The site on this RNA-processing protein posed a problem of mixed chemistry. Exposed aromatic and aliphatic side chains, spread over helices and strands, lay among acidic and basic ones, so a binder had to cover oily surface while accommodating charges of both signs.

Target sequence: MFEMYADFLRIPKQRVGLVREEKERLERELGVKIEVNPEGEITLEGEGINLWNARNVIKAIGRGFDVETALLLKEEGYNLEVVDIEDYGKSKNALKRLRGRVIGRNGKAKEKIEELTDTNICVSGKTVSIIGRYDDAMIAREAVERLLGGAMHATVFRFLEKKRREKKIKGGTYW

Starting 80-residue minibinder: SAAEAKRLQDQILALYFKLRLGQASDGEHDELLAAIQRLLEVDPNSTLGRQPRQAVAEHDRNQALRAAGLPPDADDEQPQ

A model of the two together, with the target as the first chain:
Amino acid sequence: MFEMYADFLRIPKQRVGLVREEKERLERELGVKIEVNPEGEITLEGEGINLWNARNVIKAIGRGFDVETALLLKEEGYNLEVVDIEDYGKSKNALKRLRGRVIGRNGKAKEKIEELTDTNICVSGKTVSIIGRYDDAMIAREAVERLLGGAMHATVFRFLEKKRREKKIKGGTYW
Amino acid sequence: SAAEAKRLQDQILALYFKLRLGQASDGEHDELLAAIQRLLEVDPNSTLGRQPRQAVAEHDRNQALRAAGLPPDADDEQPQ
């Protein structure tokens, strides 16, 4: 006999439609019951580990990830990292500039971080969110934090290239 | 001690979701933190040790923000 638990989350209203469209798939894939209202309030019910995974997947969908990417979080070793951009500047102009630093021209900075770390990154509102294997996600998080803190893009990319070389030398593990 | 790690993981999940519902006593909150600490001692790379430690910290921060009349994290929804 397994114990059933519940949790409650809020997601942006703009993401409610996606959750409703994919509700049956999400329930099947995650092994939980999902309720969502037009205000973005979500109720999850399920067994402990299933509920834990579903909580993370729904948070990722709310942060702007597509369902296929968010579902990676049910797999062992995958993490969602969330960086609060407001820790680096709070004005509307600062947030726009800081988001722009992470995204880069034509999205090229974000794309390069994703490539060098094997992660998925979403810049939405006041956050930069990262999905990847734990060590990869932590390296990507550091790169994002350095960009938000004002480091030069070239310096951050050299750091990431060094980390990727170290991973290849050590058989796929960051040390 | 794979059996000990499994027992700790189950304990952590049960207590965490009790905490989320506002139903955990101060003693149960302490018990949750101790189980997380013990699991990380047994297996420092445990996903069910690292992630719940962060999640408890997020929960506690949001509760402190609410008590101060400040907005919690955007994706946090508590039954109250």

The binder met the target with its first and third helices and a tail loop. Each round made one or two replacements in the parent, the best design up to that point. All structures were predicted, and every binding outcome was computed from them rather than measured.

## Round 1: F17→L and E77→P

Upon F17→L and E77→P, the complex was predicted to form far less readily. In the binder's first helix, F17 had touched target Y5, D7, G48, L51 and W52, whereas leucine reached only the first two. In the tail, proline gave up E77's packing and its salt bridge to target R10. Either loss could have mattered.

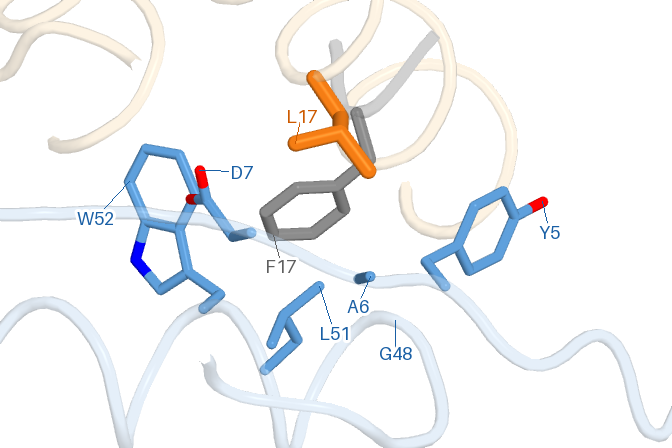
F17→L near target Y5, D7 and W52, with the old side chain gray, the new one orange and target residues blue. Here and below, any dashes link polar atoms that lie close in one sampled model; the discussion ignores those that don't recur across predictions.

## Round 2: F17→N

Predicted binding strength for the F17→N variant was far below the parent's. No reliable binding arrangement emerged, leaving no new contacts to compare. A small amide was presumably a poor substitute for a ring on this largely nonpolar patch.

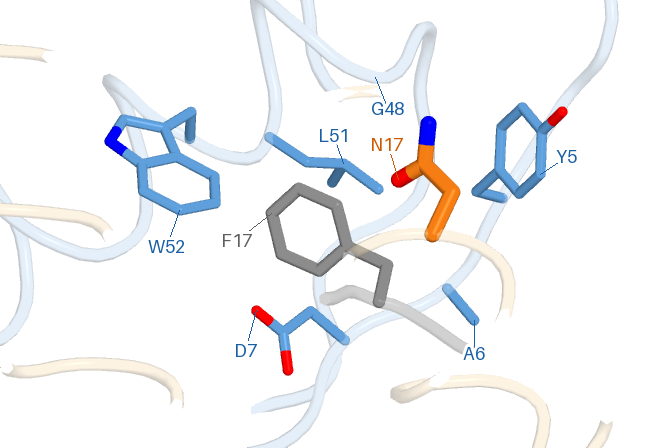
F17→N with target Y5, G48, L51 and W52.

## Round 3: F17→L and E58→L

Next came F17→L with E58→L, which hurt predicted binding. Leucine at 17 again reached only target Y5 and D7. In the third helix, losing E58 removed salt bridges to target R55 and K59. The binder also shifted, further obscuring each replacement's share.

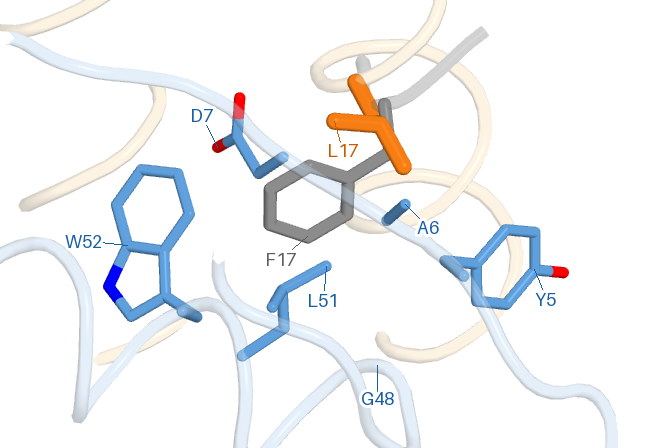
F17→L with target Y5, D7, L51 and W52.

## Round 4: F17→H and A74→W

Together, F17→H and A74→W were a large loss for modelled binding. Histidine kept target Y5, G48 and L51 and hydrogen-bonded to the G48 backbone, but let go of D7 and W52. The tail's new tryptophan lay against target R10, which alanine had only grazed, and the binder shifted. A smaller, more polar ring may have covered the patch less well.

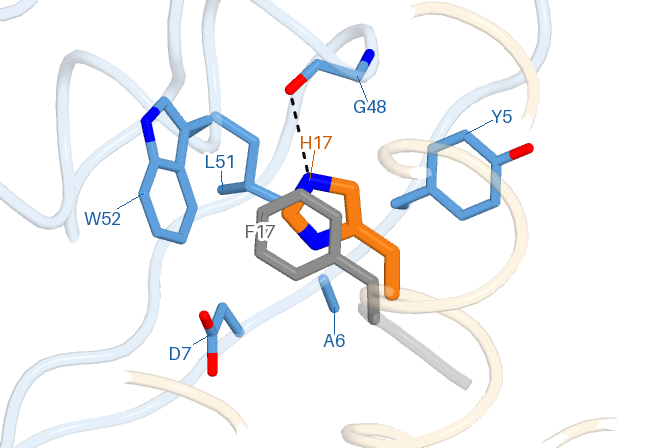
F17→H with target Y5, G48, L51 and W52.

## Round 5: F17→G

Upon F17→G, the modelled complex formed far less readily, with no dependable placement of the binder. Glycine removes the side chain and tends to loosen helices. Every substitute had now fared poorly, suggesting that this position needed phenylalanine's broad nonpolar face.

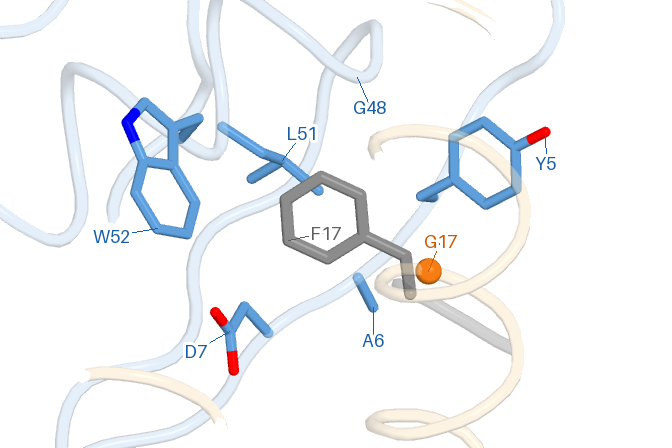
F17→G with target Y5, D7, G48 and W52.

## Round 6: E77→L

Computed binding strength for the E77→L variant was higher than the parent's. Glutamate had paired with target R10 but sat near the like-charged target E41. Leucine kept the packing on target F8 and L9 and added E41. Relieving repulsion while covering nonpolar surface probably outweighed the lost salt bridge. This design became the parent.

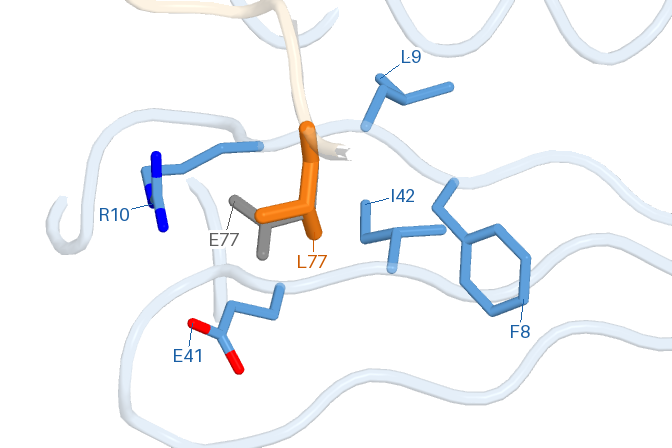
E77→L with target F8, L9, R10 and E41.

## Round 7: P52→L and Q54→R

The pair P52→L and Q54→R, both in the third helix, helped predicted binding. Leucine rested on target W52 as proline had, and may have suited the helix better. Glutamine had lacked a consistent partner, while arginine formed a salt bridge with target E81, despite nearby target R141. Binder R50 also paired with target D135. Neither replacement could be credited alone, and both were carried forward.

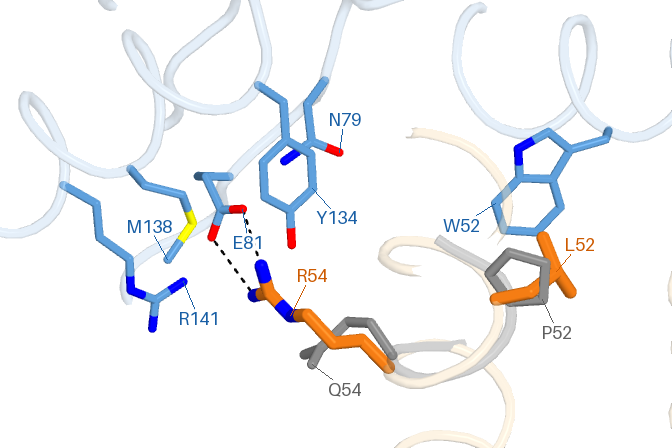
Q54→R and P52→L with target W52, E81 and R141.

## Round 8: R20→M and L77→H

R20→M with L77→H amounted to a loss for predicted binding. From the first helix, R20 had made a salt bridge with target D7 and a hydrogen bond to the target's F8 backbone; methionine held no lasting contact. Histidine left L77's patch on the strands and hydrogen-bonded to target R55. Two attachments had been disturbed at once.

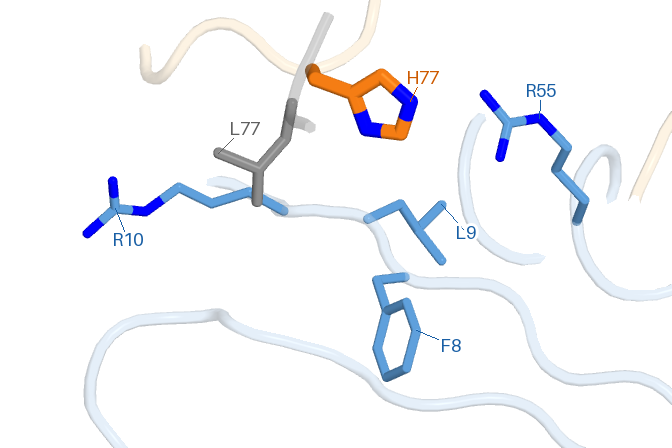
L77→H with target F8, L9, R10 and R55, the old binder overlaid on the new pose.

## Round 9: R20→Q and Q51→N

Upon R20→Q and Q51→N, the complex was expected to form far less readily. Glutamine at 20 only brushed target D7 and R55. In the third helix, the shorter asparagine kept a hydrogen bond to target N79 but lost those to target W52 and the Y78 backbone. Both charge and reach may have counted.

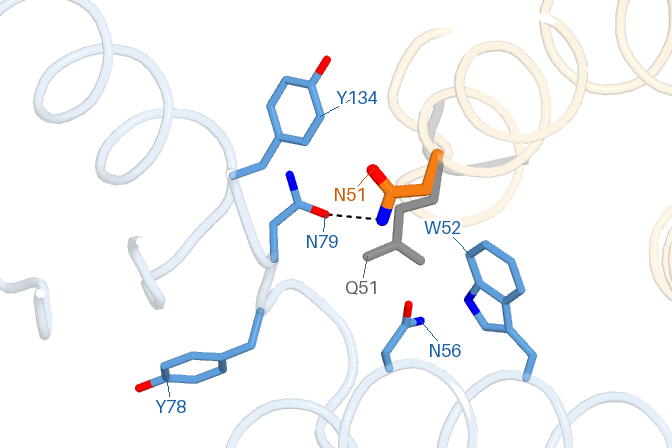
Q51→N with target W52, Y78 and N79.

## Round 10: R20→D

Predicted binding strength for the R20→D variant fell below the parent's. Aspartate gained a salt bridge with target R55, but faced the like charge of target D7 and lost the F8 backbone bond. Binder L77 also left target F8 and L9. Pairing with D7 therefore seemed more useful than pairing with R55.

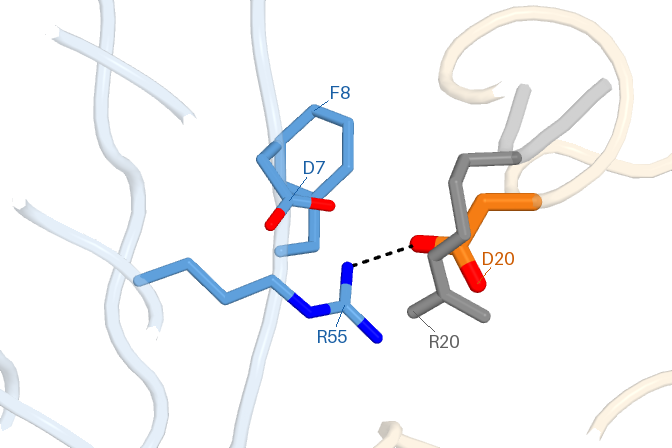
R20→D with target D7, F8 and R55.

## Round 11: L52→Y and A55→F

Then came L52→Y with A55→F, which badly hurt modelled binding. Both new rings touched target W52, as the smaller residues had, and phenylalanine added target N56. However, binder L48 lost its hold on W52. Crowding around the tryptophan was plausible, though the contacts did not fully explain so large a drop.

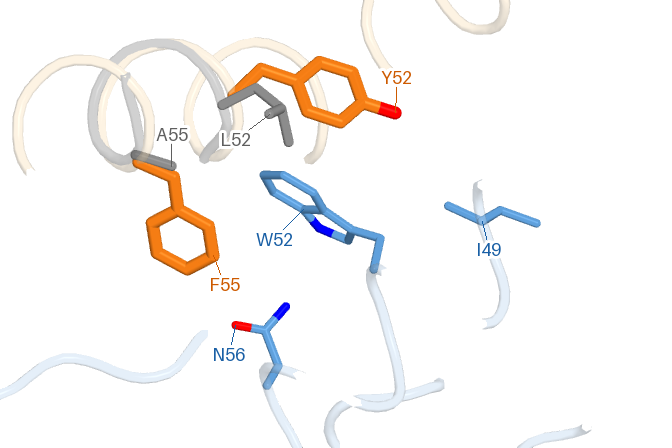
A55→F and L52→Y with target I49, W52 and N56.

## Round 12: L21→I and R54→M

L21→I with R54→M made no clear difference to predicted binding, and the parent stayed. In the first helix, isoleucine only skimmed target F8, on which leucine had rested. Methionine dropped the salt bridge to target E81, hinting that this bridge was dispensable.

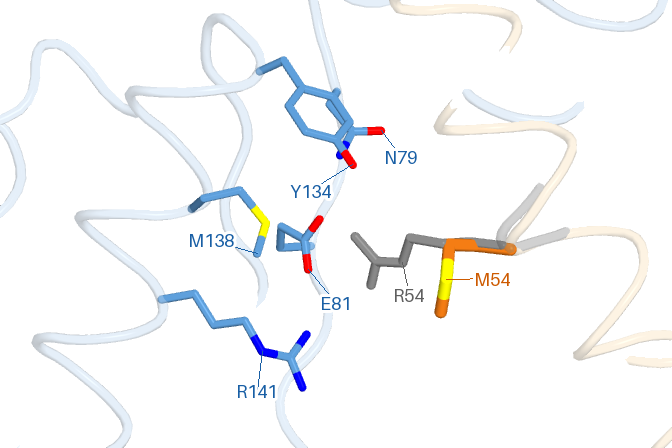
R54→M with target E81, M138 and R141.

## Round 13: R20→L and R54→P

Upon R20→L and R54→P, the predicted complex formed far less readily. Leucine could not reproduce R20's bonds to target D7 and F8. Proline lost the bridge to target E81 and may also have distorted the third helix, where binder A55 came off target W52.

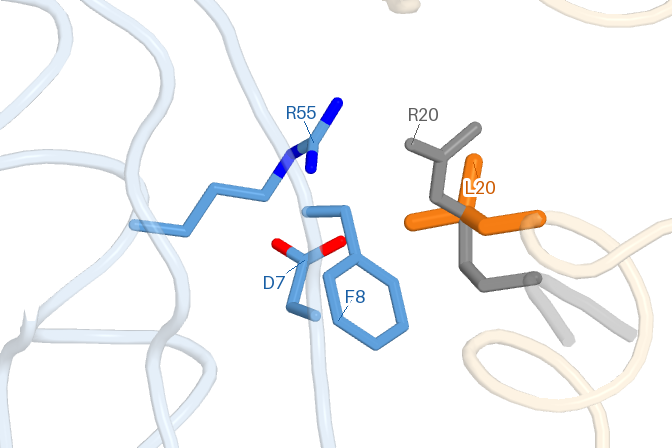
R20→L with target D7, F8 and R55.

## Round 14: L13→A and R20→L

Modelled binding strength with L13→A and R20→L was far lower than the parent's. In the first helix, alanine still touched target G48 and I49 but fell short of W52. Leucine at 20 again scarcely met target D7, and binder L77 left target F8 and L9. The two effects could not be separated.

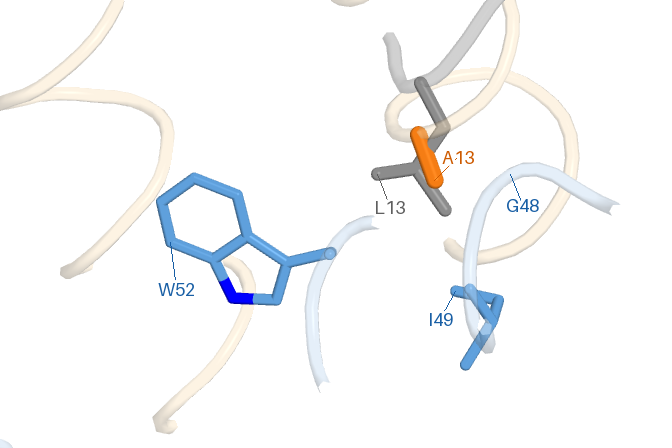
L13→A with target G48, I49 and W52.

## Round 15: L13→N

On its own, L13→N sharply hurt predicted binding. Asparagine, close to leucine in size but polar, kept target G48 and lost I49 and W52. Taken with the alanine variant, this suggested a need for a nonpolar side chain long enough to span all three.

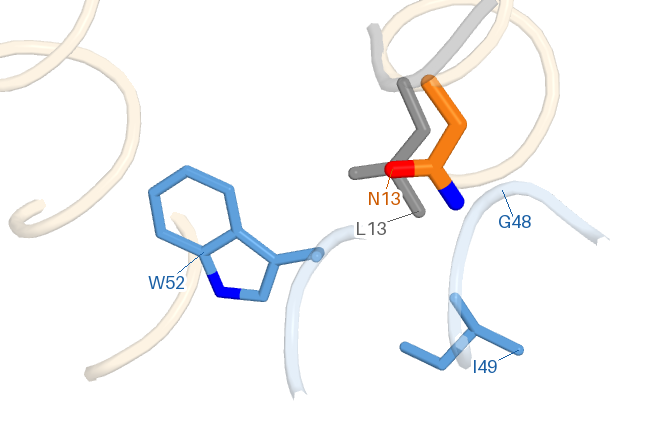
L13→N with target G48, I49 and W52.

## Round 16: R54→H

R54→H was roughly neutral for computed binding and was not kept. Histidine found no steady partner, so the bridge to target E81 disappeared. Arginine's attraction to E81 may have been largely offset by repulsion from target R141.

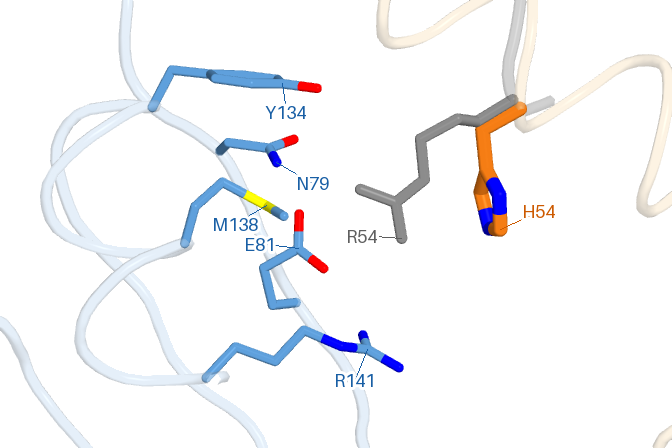
R54→H with target E81, Y134 and R141.

## Round 17: P79→F

Upon P79→F, the modelled complex formed about as readily, so proline stayed. Near the end of the binder's tail, both residues lay against target F8, and the larger ring picked up no new partner.

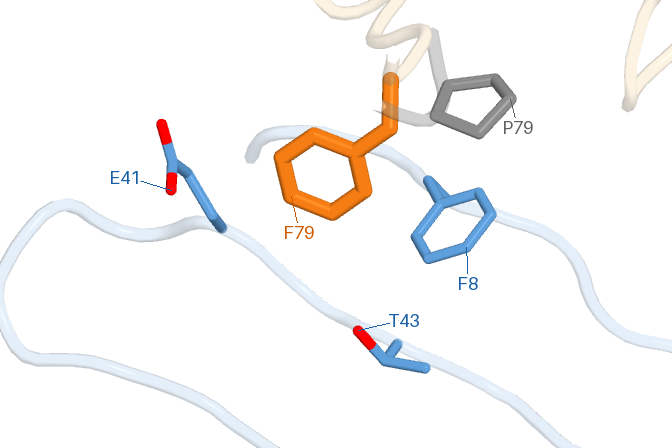
P79→F with target F8, E41 and T43.

## Round 18: R54→L and L77→F

Predicted binding strength with R54→L and L77→F was about level with the parent's, which was retained. Leucine at 54 lost the bridge to target E81 and merely grazed target Y134. Phenylalanine covered the same target residues as L77, namely F8, L9, R10 and E41, suggesting that either nonpolar side chain fitted.

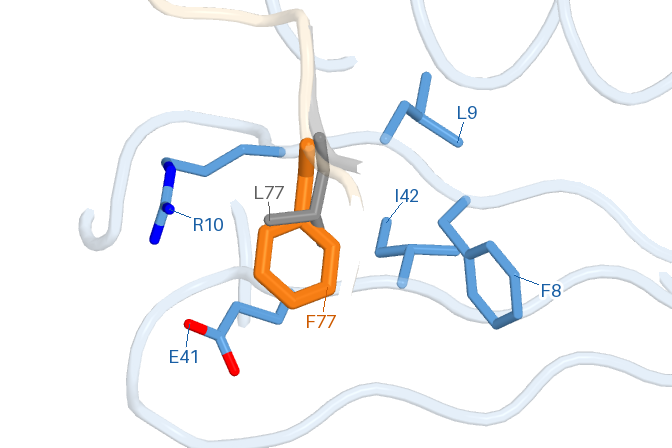
L77→F with target F8, L9, R10 and E41.

## What the predictions favored

The best design came from round 7 and carried P52→L, Q54→R and E77→L. It was predicted to bind far better than the start, through a confidently modelled interface.

Final sequence: SAAEAKRLQDQILALYFKLRLGQASDGEHDELLAAIQRLLEVDPNSTLGRQLRRAVAEHDRNQALRAAGLPPDADDLQPQ

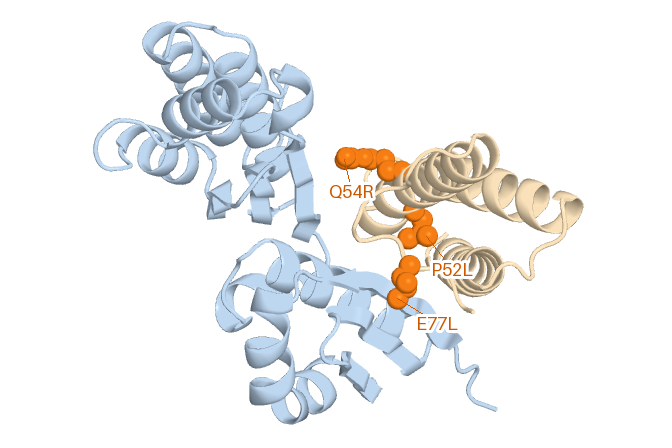
The final complex, with the target pale blue, the binder pale orange and side chains differing from the start as orange spheres.

The predictions favored a nonpolar core around target G48, I49, L51 and W52, covered by leucine at binder position 13 and phenylalanine at 17. Smaller or more polar substitutes fared poorly. So did adding rings at both binder positions 52 and 55, where leucine and alanine were preferred.

Beside that core, the models favored arginine at binder position 20, reaching target D7 and the F8 backbone, over neutral or acidic alternatives. Binder Q51 supplied hydrogen bonds to target W52, Y78 and N79, although its value was never tested alone.

In the tail, the predictions favored leucine or phenylalanine at binder position 77, covering target F8 and L9 without bringing an acid near E41. Binder position 79 accepted proline or phenylalanine. Position 54 appeared to tolerate several side chains without its salt bridge, though proline there was best treated with caution.